# Substitutions in an antibody Fv against an Actinomycetes glutathione S-transferase domain protein

A helical aspartate is the most distinctive residue of this site on a glutathione S-transferase domain protein from Actinomycetes. Both chains of the starting Fv reach it, surrounding it with tyrosines, a methionine and a lysine.

Target: MTVDETLLHLCTPAERAAYELAGRIAPPSLDEVGFVHLSTPDQVALPAQRLFAGRTDLSLLVVDPAVLTDAGVEVRWEPGVPGDPESMRFPHAYGAVPAEAIRAVLPYPPGPDGFTAPQLP

Starting Fv: VH: QVQLVQSGAEVKKPGASVKVSCKASGYTFTNYYMNWVRQAPRQGLEWMGMIDPANGDTRYAQKFKDRVTMTRDTSTSTVYMELSSLRSEDTAVYYCARRDSKIRGGGFAYWGQGTLVTVSS VL: DIVMTQTPLSLSVTPGQPASISCRSSESLLLYGGYINLYWYLHKPGQPPQLLIYLASNRYSGVPDRFSGSGSGTDFTLKISRVEAEDVGVYYCMQQRDYPKTFGGGTKVEIK

Folding the sequences together gives this model.
């Protein structure tokens, strides 16, 4: 598995618990703006540091993009938020991510100097 | 093309129940929430709630929580809204609605044709 | 619940003249990341509502450029630069910031 083939969903313990109850990744963003936030391994440290600096309890849900395609969930590469540069593109899943797309759940603690690219199995 | 086709008009007496259907086509039914909105002559547009068609999870506006039930049938790509203990103020046109999934932050762009429910003594 | 207050209740407009509709929310509609979850719809009798403006200021596909939305926080405006006969109907603002999703009370636009 290469870095470019892997999509990650960063979540808190509360979000993870909600997904387990629902049987899918359907965070508030899905209803608020129409998509689920994803990141590549090279990208995920940025939102982790922006949103969750100092948190030691985050998880990464490893998402298989082929399963998203088979489920009809479009992934678009767009700026993460409206003010981000056009060149800074994150994968956004336009639909809930089905449970069968989740390949692994990894702990994602920060390193000594903050969050860094995760090591994938 | 996304299409939402609703069941026909109904006349009900106070205290009865009504069940309105909304059949979806032109997209993967389970990927997007379905919303219900009504328009009463004295009241403008009013959001009643929504359903996640993948797992049947619902969220209802508090005003309707004790009287509304939303369900779906994935084999027919149909959602249902049942409103019980009808009163004259429930006379309204009932719409199903879905956001435009091709637009970041898109609003309700797809609407059923509406179902008139008349509640009269 | 977030209360959406529209003014005026109705407008009677000479064709070709501008119209302006105000919408105020009881709480900020700003989401993380700069999204402003405020929407405008036009509801004509006998038709479903139609989406005009999403995220406060973006025209939906096919909406004429005489329609524009603006505002931030709690105060929002829909402007029609030149009202035409086809613009007659009831205009609603709606918020999707929090549950329940709520609409304004509506503004009826008529040609005089």
């Amino acid at each position: 598995m290469t870095v470019d083939e892997t999509l990650l969903h960063l979540c808190t313990p509360a979000e993870r618990a909600a997904y387990e109850l629902a049987g899918r990744i359907a965070p508030p963003s899905l209803d608020e703006v129409g998509f689920v936030h994803l990141s590549t391994p090279d990208q995920v440290a940025l939102p982790a540091q922006r949103l969750f600096a100092g948190r030691t309890d985050l998880s990464l849900l490893v998402v298989d993009p082929a399963v998203l395609t088979d489920a009809g969930v479009e992934v678009r590469w767009e700026p993460g938020v409206p003010g981000d540069p056009e060149s800074m593109r994150f994968p956004h899943a336009y639909g809930a991510v089905p449970a069968e797309a989740i390949r692994a759940v990894l702990p994602y603690p920060p390193g000594p100097d903050g969050f860094t690219a995760p090591q994938l199995p | 093309q996304v299409q939402l086709v609703q069941s026909g008009a109904e006349v009900k007496k106070p205290g009865a129940s009504v069940k309105v259907s909304c059949k979806a086509s032109g997209y993967t039914f389970t990927n997007y929430y379905m919303n219900w909105v009504r328009q009463a002559p004295r009241q403008g547009l009013e959001w009643m709630g929504m359903i996640d068609p993948a797992n049947g999870d619902t969220r209802y506006a508090q005003k309707f929580k004790d009287r509304v039930t939303m369900t779906r049938d994935t084999s027919t790509s149909t959602v249902y809204m049942e409103l019980s203990s009808l009163r004259s103020e429930d006379t309204a046109v009932y719409y199903c609605a879905r956001r435009d999934s091709k637009i970041r932050g898109g609003g309700f762009a797809y609407w059923g044709q509406g179902t008139l429910v008349t509640v009269s003594s | 619940d977030i209360v959406m207050t529209q003014t005026p209740l109705s407008l009677s407009v000479t064709p070709g003249q501008p119209a302006s509709i105000s919408c105020r929310s009881s709480e900020s509609l700003l989401l993380y990341g700069g999204y402003i979850n405020l929407y405008w719809y036009l509801h004509k009798p006998g038709q479903p509502p139609q989406l005009l403006i999403y995220l406060a200021s973006n025209r939906y596909s096919g909406v004429p450029d005489r329609f524009s939305g603006s505002g931030s926080g709690t105060d929002f405006t829909l402007k029609i630069s030149r009202v035409e006969a086809e613009d007659v109907g009831v205009y609603y603002c709606m918020q999707q910031r929090d549950y329940p999703k709520t609409f304004g009370g509506g503004t009826k636009v008529e040609i005089k």

All structures here are predicted, and every binding outcome is computed from them rather than measured. Binder residues carry HC or LC for heavy or light chain, and numbering is sequential along each chain.

That aspartate is target D31. Elsewhere, HC CDR1 and CDR2 meet target R24, while HC CDR3 and LC CDR1 share the stretch from target E32 to F35. The starting Fv is the current lead until a variant beats it.

## Step 1: HC Y33R/R99Y

HC Y33R/R99Y is predicted to be highly detrimental to binding and is dropped. In the current lead, HC Y33 rests against target L30 and D31, while HC R99 hydrogen-bonds to the backbone of target D31 and E32 and contacts G34. The variant has no reliable pose. Ring and guanidinium may not be interchangeable here, though their effects cannot be separated.

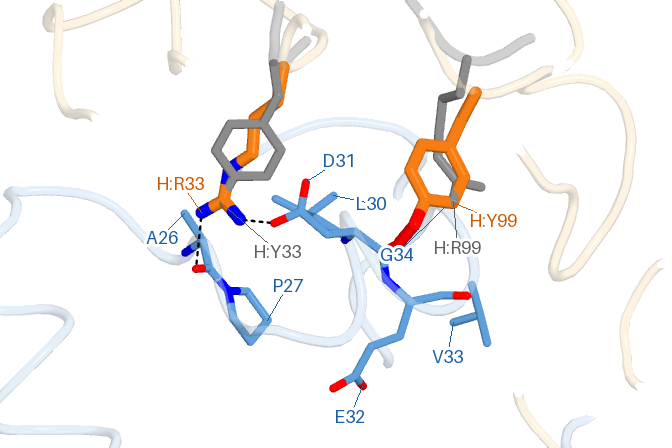
HC Y33R/R99Y, old side chains gray and new ones orange, with target residues including L30, D31, E32 and G34 in blue. Dashes in these pictures mark polar contacts in a single prediction; the text counts only contacts that most of the models share.

## Step 2: LC Q96I

With LC Q96I, the modelled complex seems more loosely bound, so glutamine stays. This CDR3 residue only grazes target D31 and E32. The variant cannot be placed with confidence, and such faint contacts do not explain the loss.

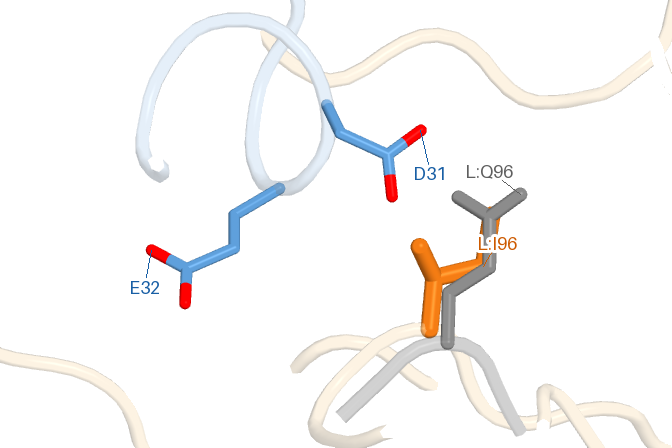
LC Q96I beside target D31 and E32.

## Step 3: HC R104P

Against the current lead, HC R104P is predicted to make a poorer binder and is set aside. The CDR3 arginine lies against target F35 and hydrogen-bonds to the target P79 backbone. Proline lacks that reach and restricts the loop, either of which could matter, but the variant's pose is uncertain.

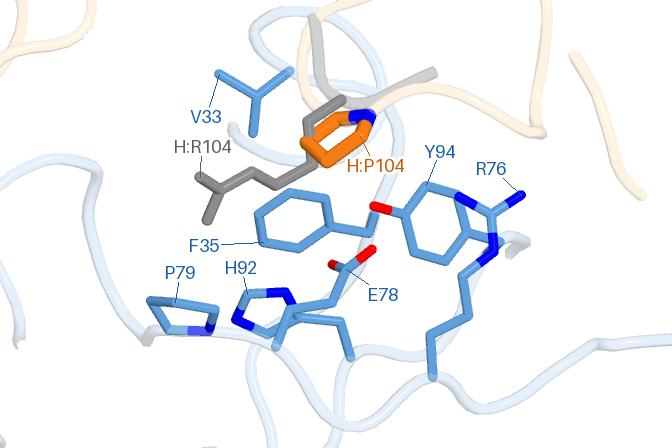
HC R104P near target F35, E78, P79 and Y94.

## Step 4: HC A54F

The Fv with HC A54F is a stronger predicted hit and becomes the current lead. Alanine at this CDR2 position touches target R24, whereas phenylalanine covers both G23 and R24. A flat ring plausibly suits this loop, where glycine leaves the backbone accessible and arginine offers a long side chain to lean on.

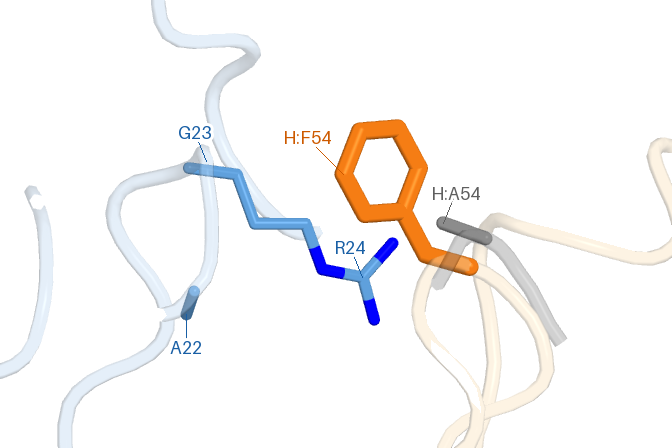
HC A54F beside target A22, G23 and R24.

## Step 5: HC K102Y/R104M

HC K102Y/R104M is computed to be a far worse binder than the current lead and is discarded. HC K102 bonds to target R76 through its own backbone, and HC R104 engages target F35 and P79. No dependable pose emerges. Removing positive charge near target E74 and E78 may contribute, but neither substitution is tested alone.

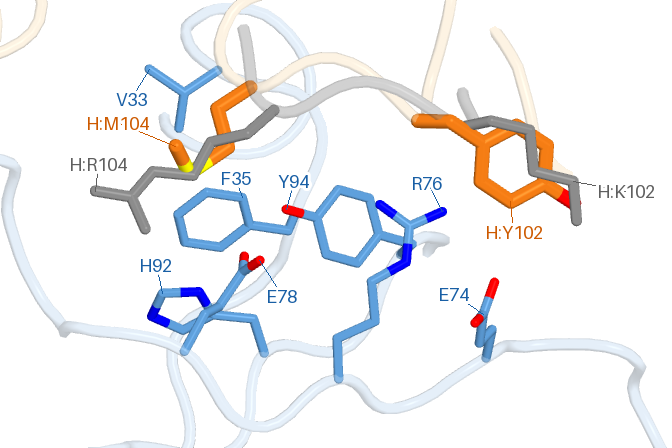
HC K102Y/R104M laid onto the earlier design's pose, near target F35, E74, R76 and E78.

## Step 6: HC S101A with LC N37S

HC S101A with LC N37S is likely neutral for predicted binding, so the current lead stands. HC position 101 brushes target R76 and Y94 with either side chain. LC N37 hydrogen-bonds to the target E32 backbone, while the shorter serine makes no lasting contact, suggesting that this bond is dispensable here.

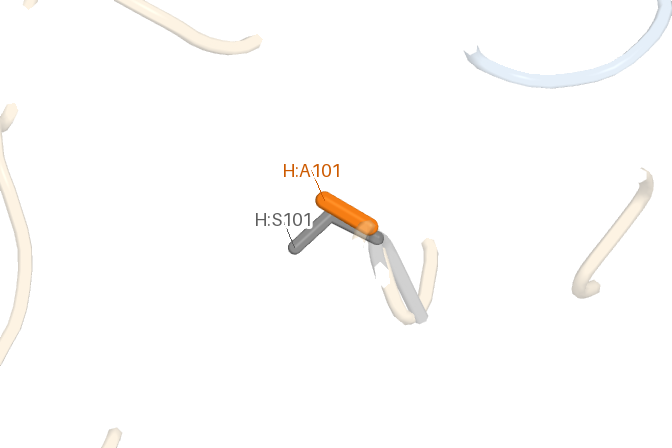
HC S101A, with no target residue close enough to draw.

## Step 7: HC N31P with LC Y35R

With HC N31P and LC Y35R, the modelled complex seems much more loosely bound, and neither is kept. In the CDR1 loops, HC N31 hydrogen-bonds to the target A71 backbone, and LC Y35 sits against target V33 and P82. The variant's placement is unresolved. Proline could distort its loop, or arginine could be a poor match for that nonpolar patch.

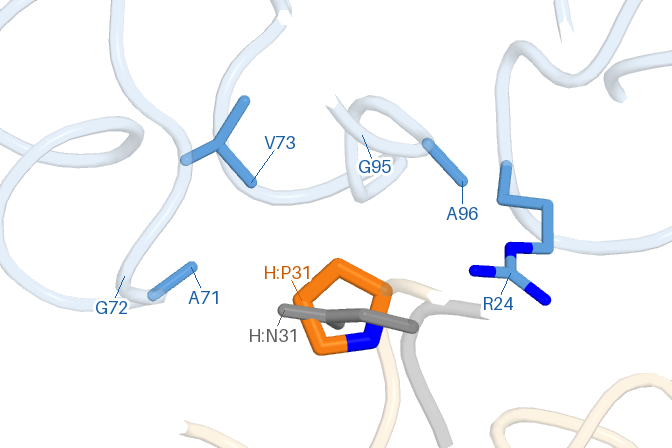
HC N31P near target R24, A71 and G72.

## Step 8: HC R104P

Against the current lead, which now carries HC A54F, HC R104P is predicted to make a far poorer binder and is not retained. The arginine still contacts target F35 and P79, and the proline variant again lacks a trustworthy pose. The added phenylalanine apparently cannot compensate.

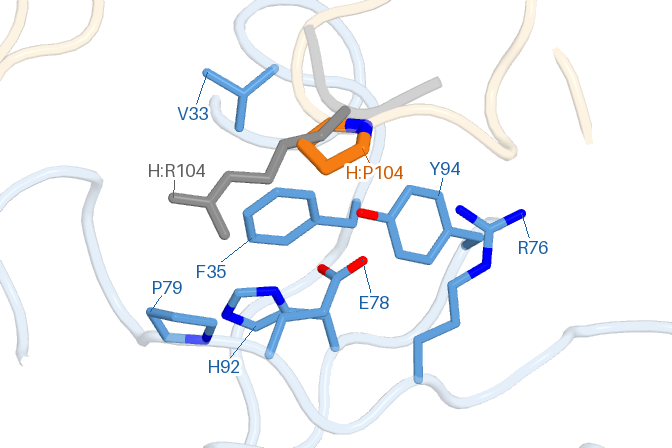
HC R104P with target V33, F35, E78 and P79.

## Step 9: HC Y32E

The Fv with HC Y32E is a stronger predicted hit and takes over as the current lead. This CDR1 tyrosine, bonded to the target Y94 backbone in the starting Fv, by now only skims target G72, Y94 and G95. Glutamate makes no persistent contact, and HC R104 loses its bond to target P79. The contacts do not explain the gain.

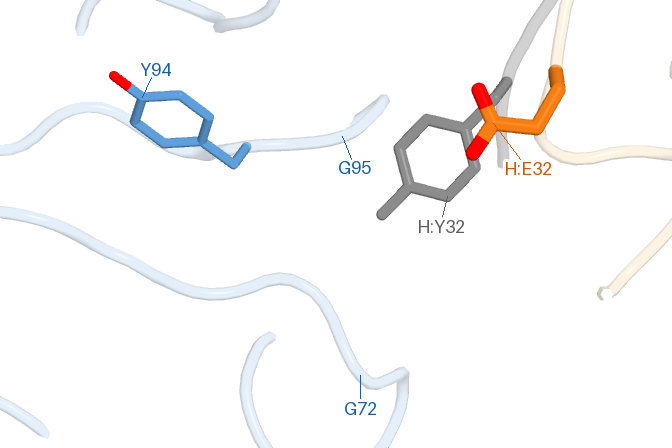
HC Y32E near target G72, Y94 and G95.

## Step 10: HC N55D/R99S

HC N55D/R99S is expected to bind far worse than the current lead and is dropped. At this point HC N55 lightly touches target A22, and HC R99 hydrogen-bonds to the target L30 backbone. The variant yields no convincing pose. Serine probably cannot span the arginine's distance, and both substitutions make the Fv more negative against an acidic site.

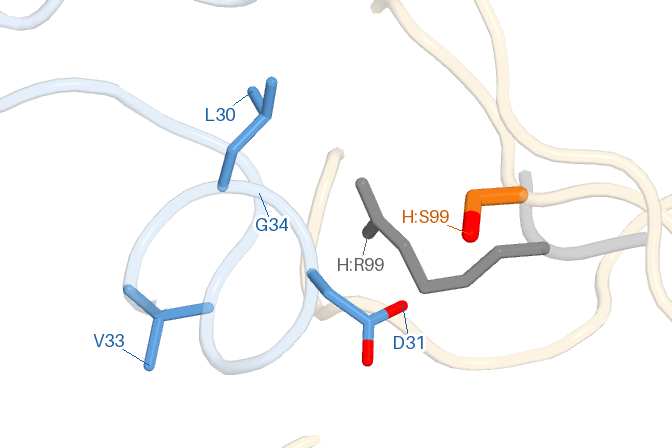
HC R99S near target L30, D31, V33 and G34.

## Step 11: HC T30W with LC G33V

HC T30W with LC G33V is predicted to be strongly detrimental, leaving the current lead in place. HC position 30 keeps its backbone hydrogen bond to target R24. LC G33 is in marginal contact with target V81 and P82, and valine settles against V81. Nothing in these contacts accounts for the loss, although extra bulk might strain either CDR1 loop.

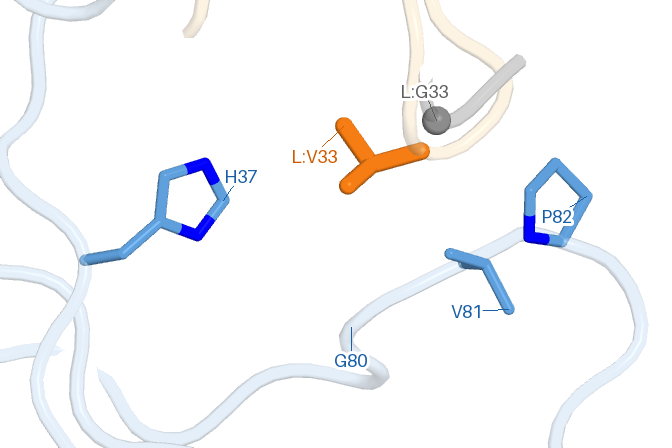
LC G33V near target H37, G80, V81 and P82.

## Step 12: HC R104P with LC Y99K

With HC R104P and LC Y99K, the modelled complex seems more tightly bound, and both carry forward. HC R104 gives up packing against target F35 and Y94 and a salt bridge to E78, while proline merely grazes target V33 and Y94. LC position 99, in CDR3, trades a hydrogen bond to target D31 for a salt bridge.

Nearby, LC Y32 gains contact with target H37 and V81, LC Y35 leaves target P82, and LC Q96 loses a bond to the target D31 backbone. Since proline alone fares poorly in earlier backgrounds, the new charge pair is a plausible explanation, but the lysine is never tested alone.

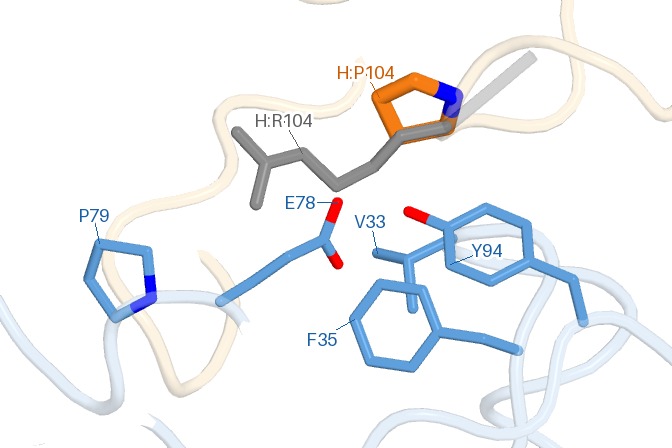
HC R104P among target V33, F35, E78 and Y94.

## Step 13: LC Q96V

Against the current lead, LC Q96V is predicted to leave binding about unchanged and is not adopted. Like glutamine, valine scarcely reaches target D31 and E32. A backbone hydrogen bond appears between HC G106 and target E32 without evident benefit.

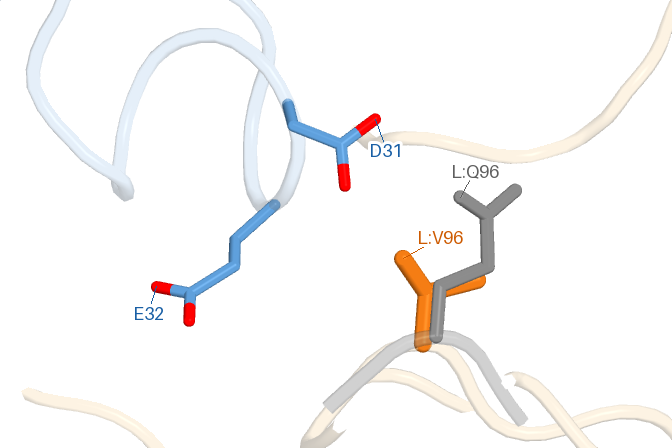
LC Q96V beside target D31 and E32.

## Step 14: HC N55G

The Fv with HC N55G is a weaker predicted hit, so asparagine stays. In the current lead it hydrogen-bonds to the target A22 backbone, whereas glycine holds no stable contact. The missing amide or a floppier CDR2 could explain the decline.

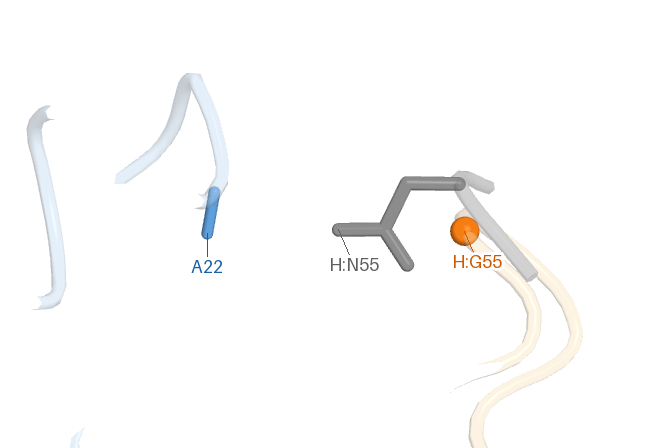
HC N55G beside target A22.

## Step 15: HC F54A

HC F54A is computed to be a far worse binder than the current lead, so phenylalanine remains. The ring lies against target R24, which alanine now hardly reaches. HC S101 gains a backbone hydrogen bond to target R76, apparently too little to compensate. Together with step 4, this supports aromatic packing here.

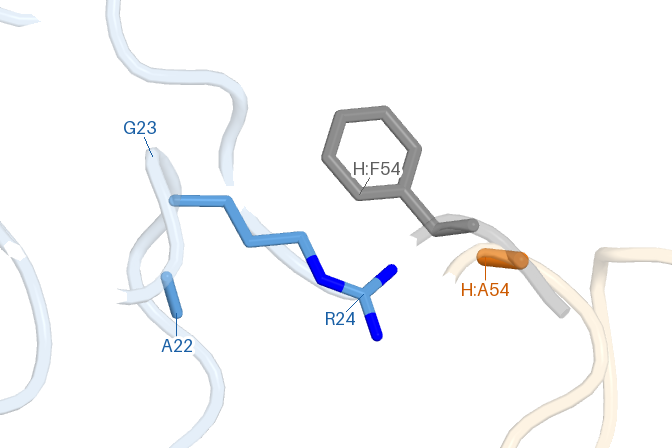
HC F54A beside target A22, G23 and R24.

## Step 16: LC N37S/Q96I

LC N37S/Q96I is predicted to benefit binding and becomes the current lead. Serine gives up the bond to the target E32 backbone, while isoleucine presses against target D31, which glutamine only brushes. That packing may help, but LC Q96I alone is unfavorable in step 2. Its effect seems to depend on the serine, the intervening substitutions, or both.

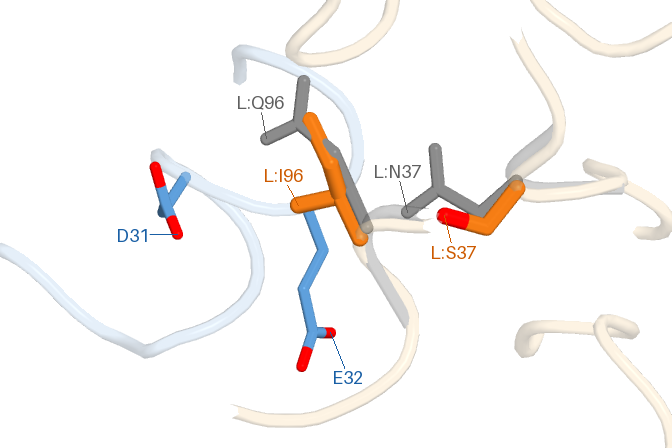
LC N37S/Q96I beside target D31 and E32.

## The resulting Fv

The best design overall carries HC Y32E/A54F/R104P and LC N37S/Q96I/Y99K. It is predicted to bind far better than the starting Fv, with a confidently modelled interface.

Final Fv: VH: QVQLVQSGAEVKKPGASVKVSCKASGYTFTNEYMNWVRQAPRQGLEWMGMIDPFNGDTRYAQKFKDRVTMTRDTSTSTVYMELSSLRSEDTAVYYCARRDSKIPGGGFAYWGQGTLVTVSS VL: DIVMTQTPLSLSVTPGQPASISCRSSESLLLYGGYISLYWYLHKPGQPPQLLIYLASNRYSGVPDRFSGSGSGTDFTLKISRVEAEDVGVYYCMQIRDKPKTFGGGTKVEIK

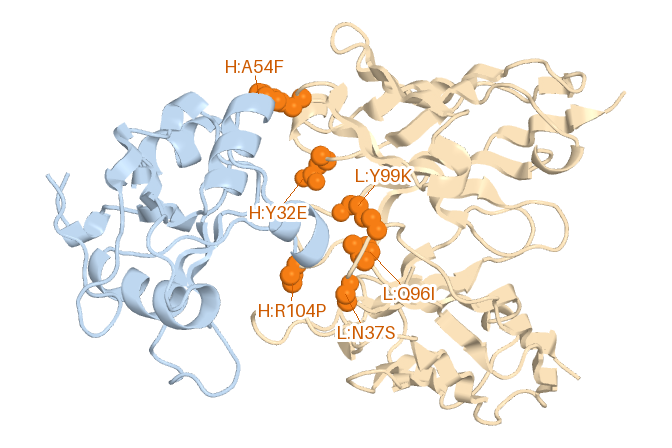
The whole final complex, target pale blue and binder pale orange, with side chains that differ from the start as orange spheres.

## What this target wants

The predictions favor positive charge and close packing around target D31: salt bridges from LC K99 and K101, enclosed by HC Y33, HC M50 and LC I96. At target R24 they favor an aromatic ring at HC 54, alongside the HC D52 salt bridge and the HC T30 backbone bond, with an amide at HC 55 reaching target A22.

Aromatic and nonpolar side chains carry LC CDR1, where LC Y32 meets target H37, L51 and V81, LC Y35 meets target V33 and F35, and LC L31 meets target E32. In HC CDR3, HC R99 lies against target G34, while the backbones of HC K102 and G105 bond to target R76 and V33, respectively.

The predictions disfavor shrinking HC 54 or 55. Replacing HC Y33, HC R99 or LC Y35, or enlarging HC T30 and LC G33, also looks risky, though that evidence comes only from paired substitutions. HC R104P and LC Q96I are favored only in combination with other changes, so avoid transferring either alone.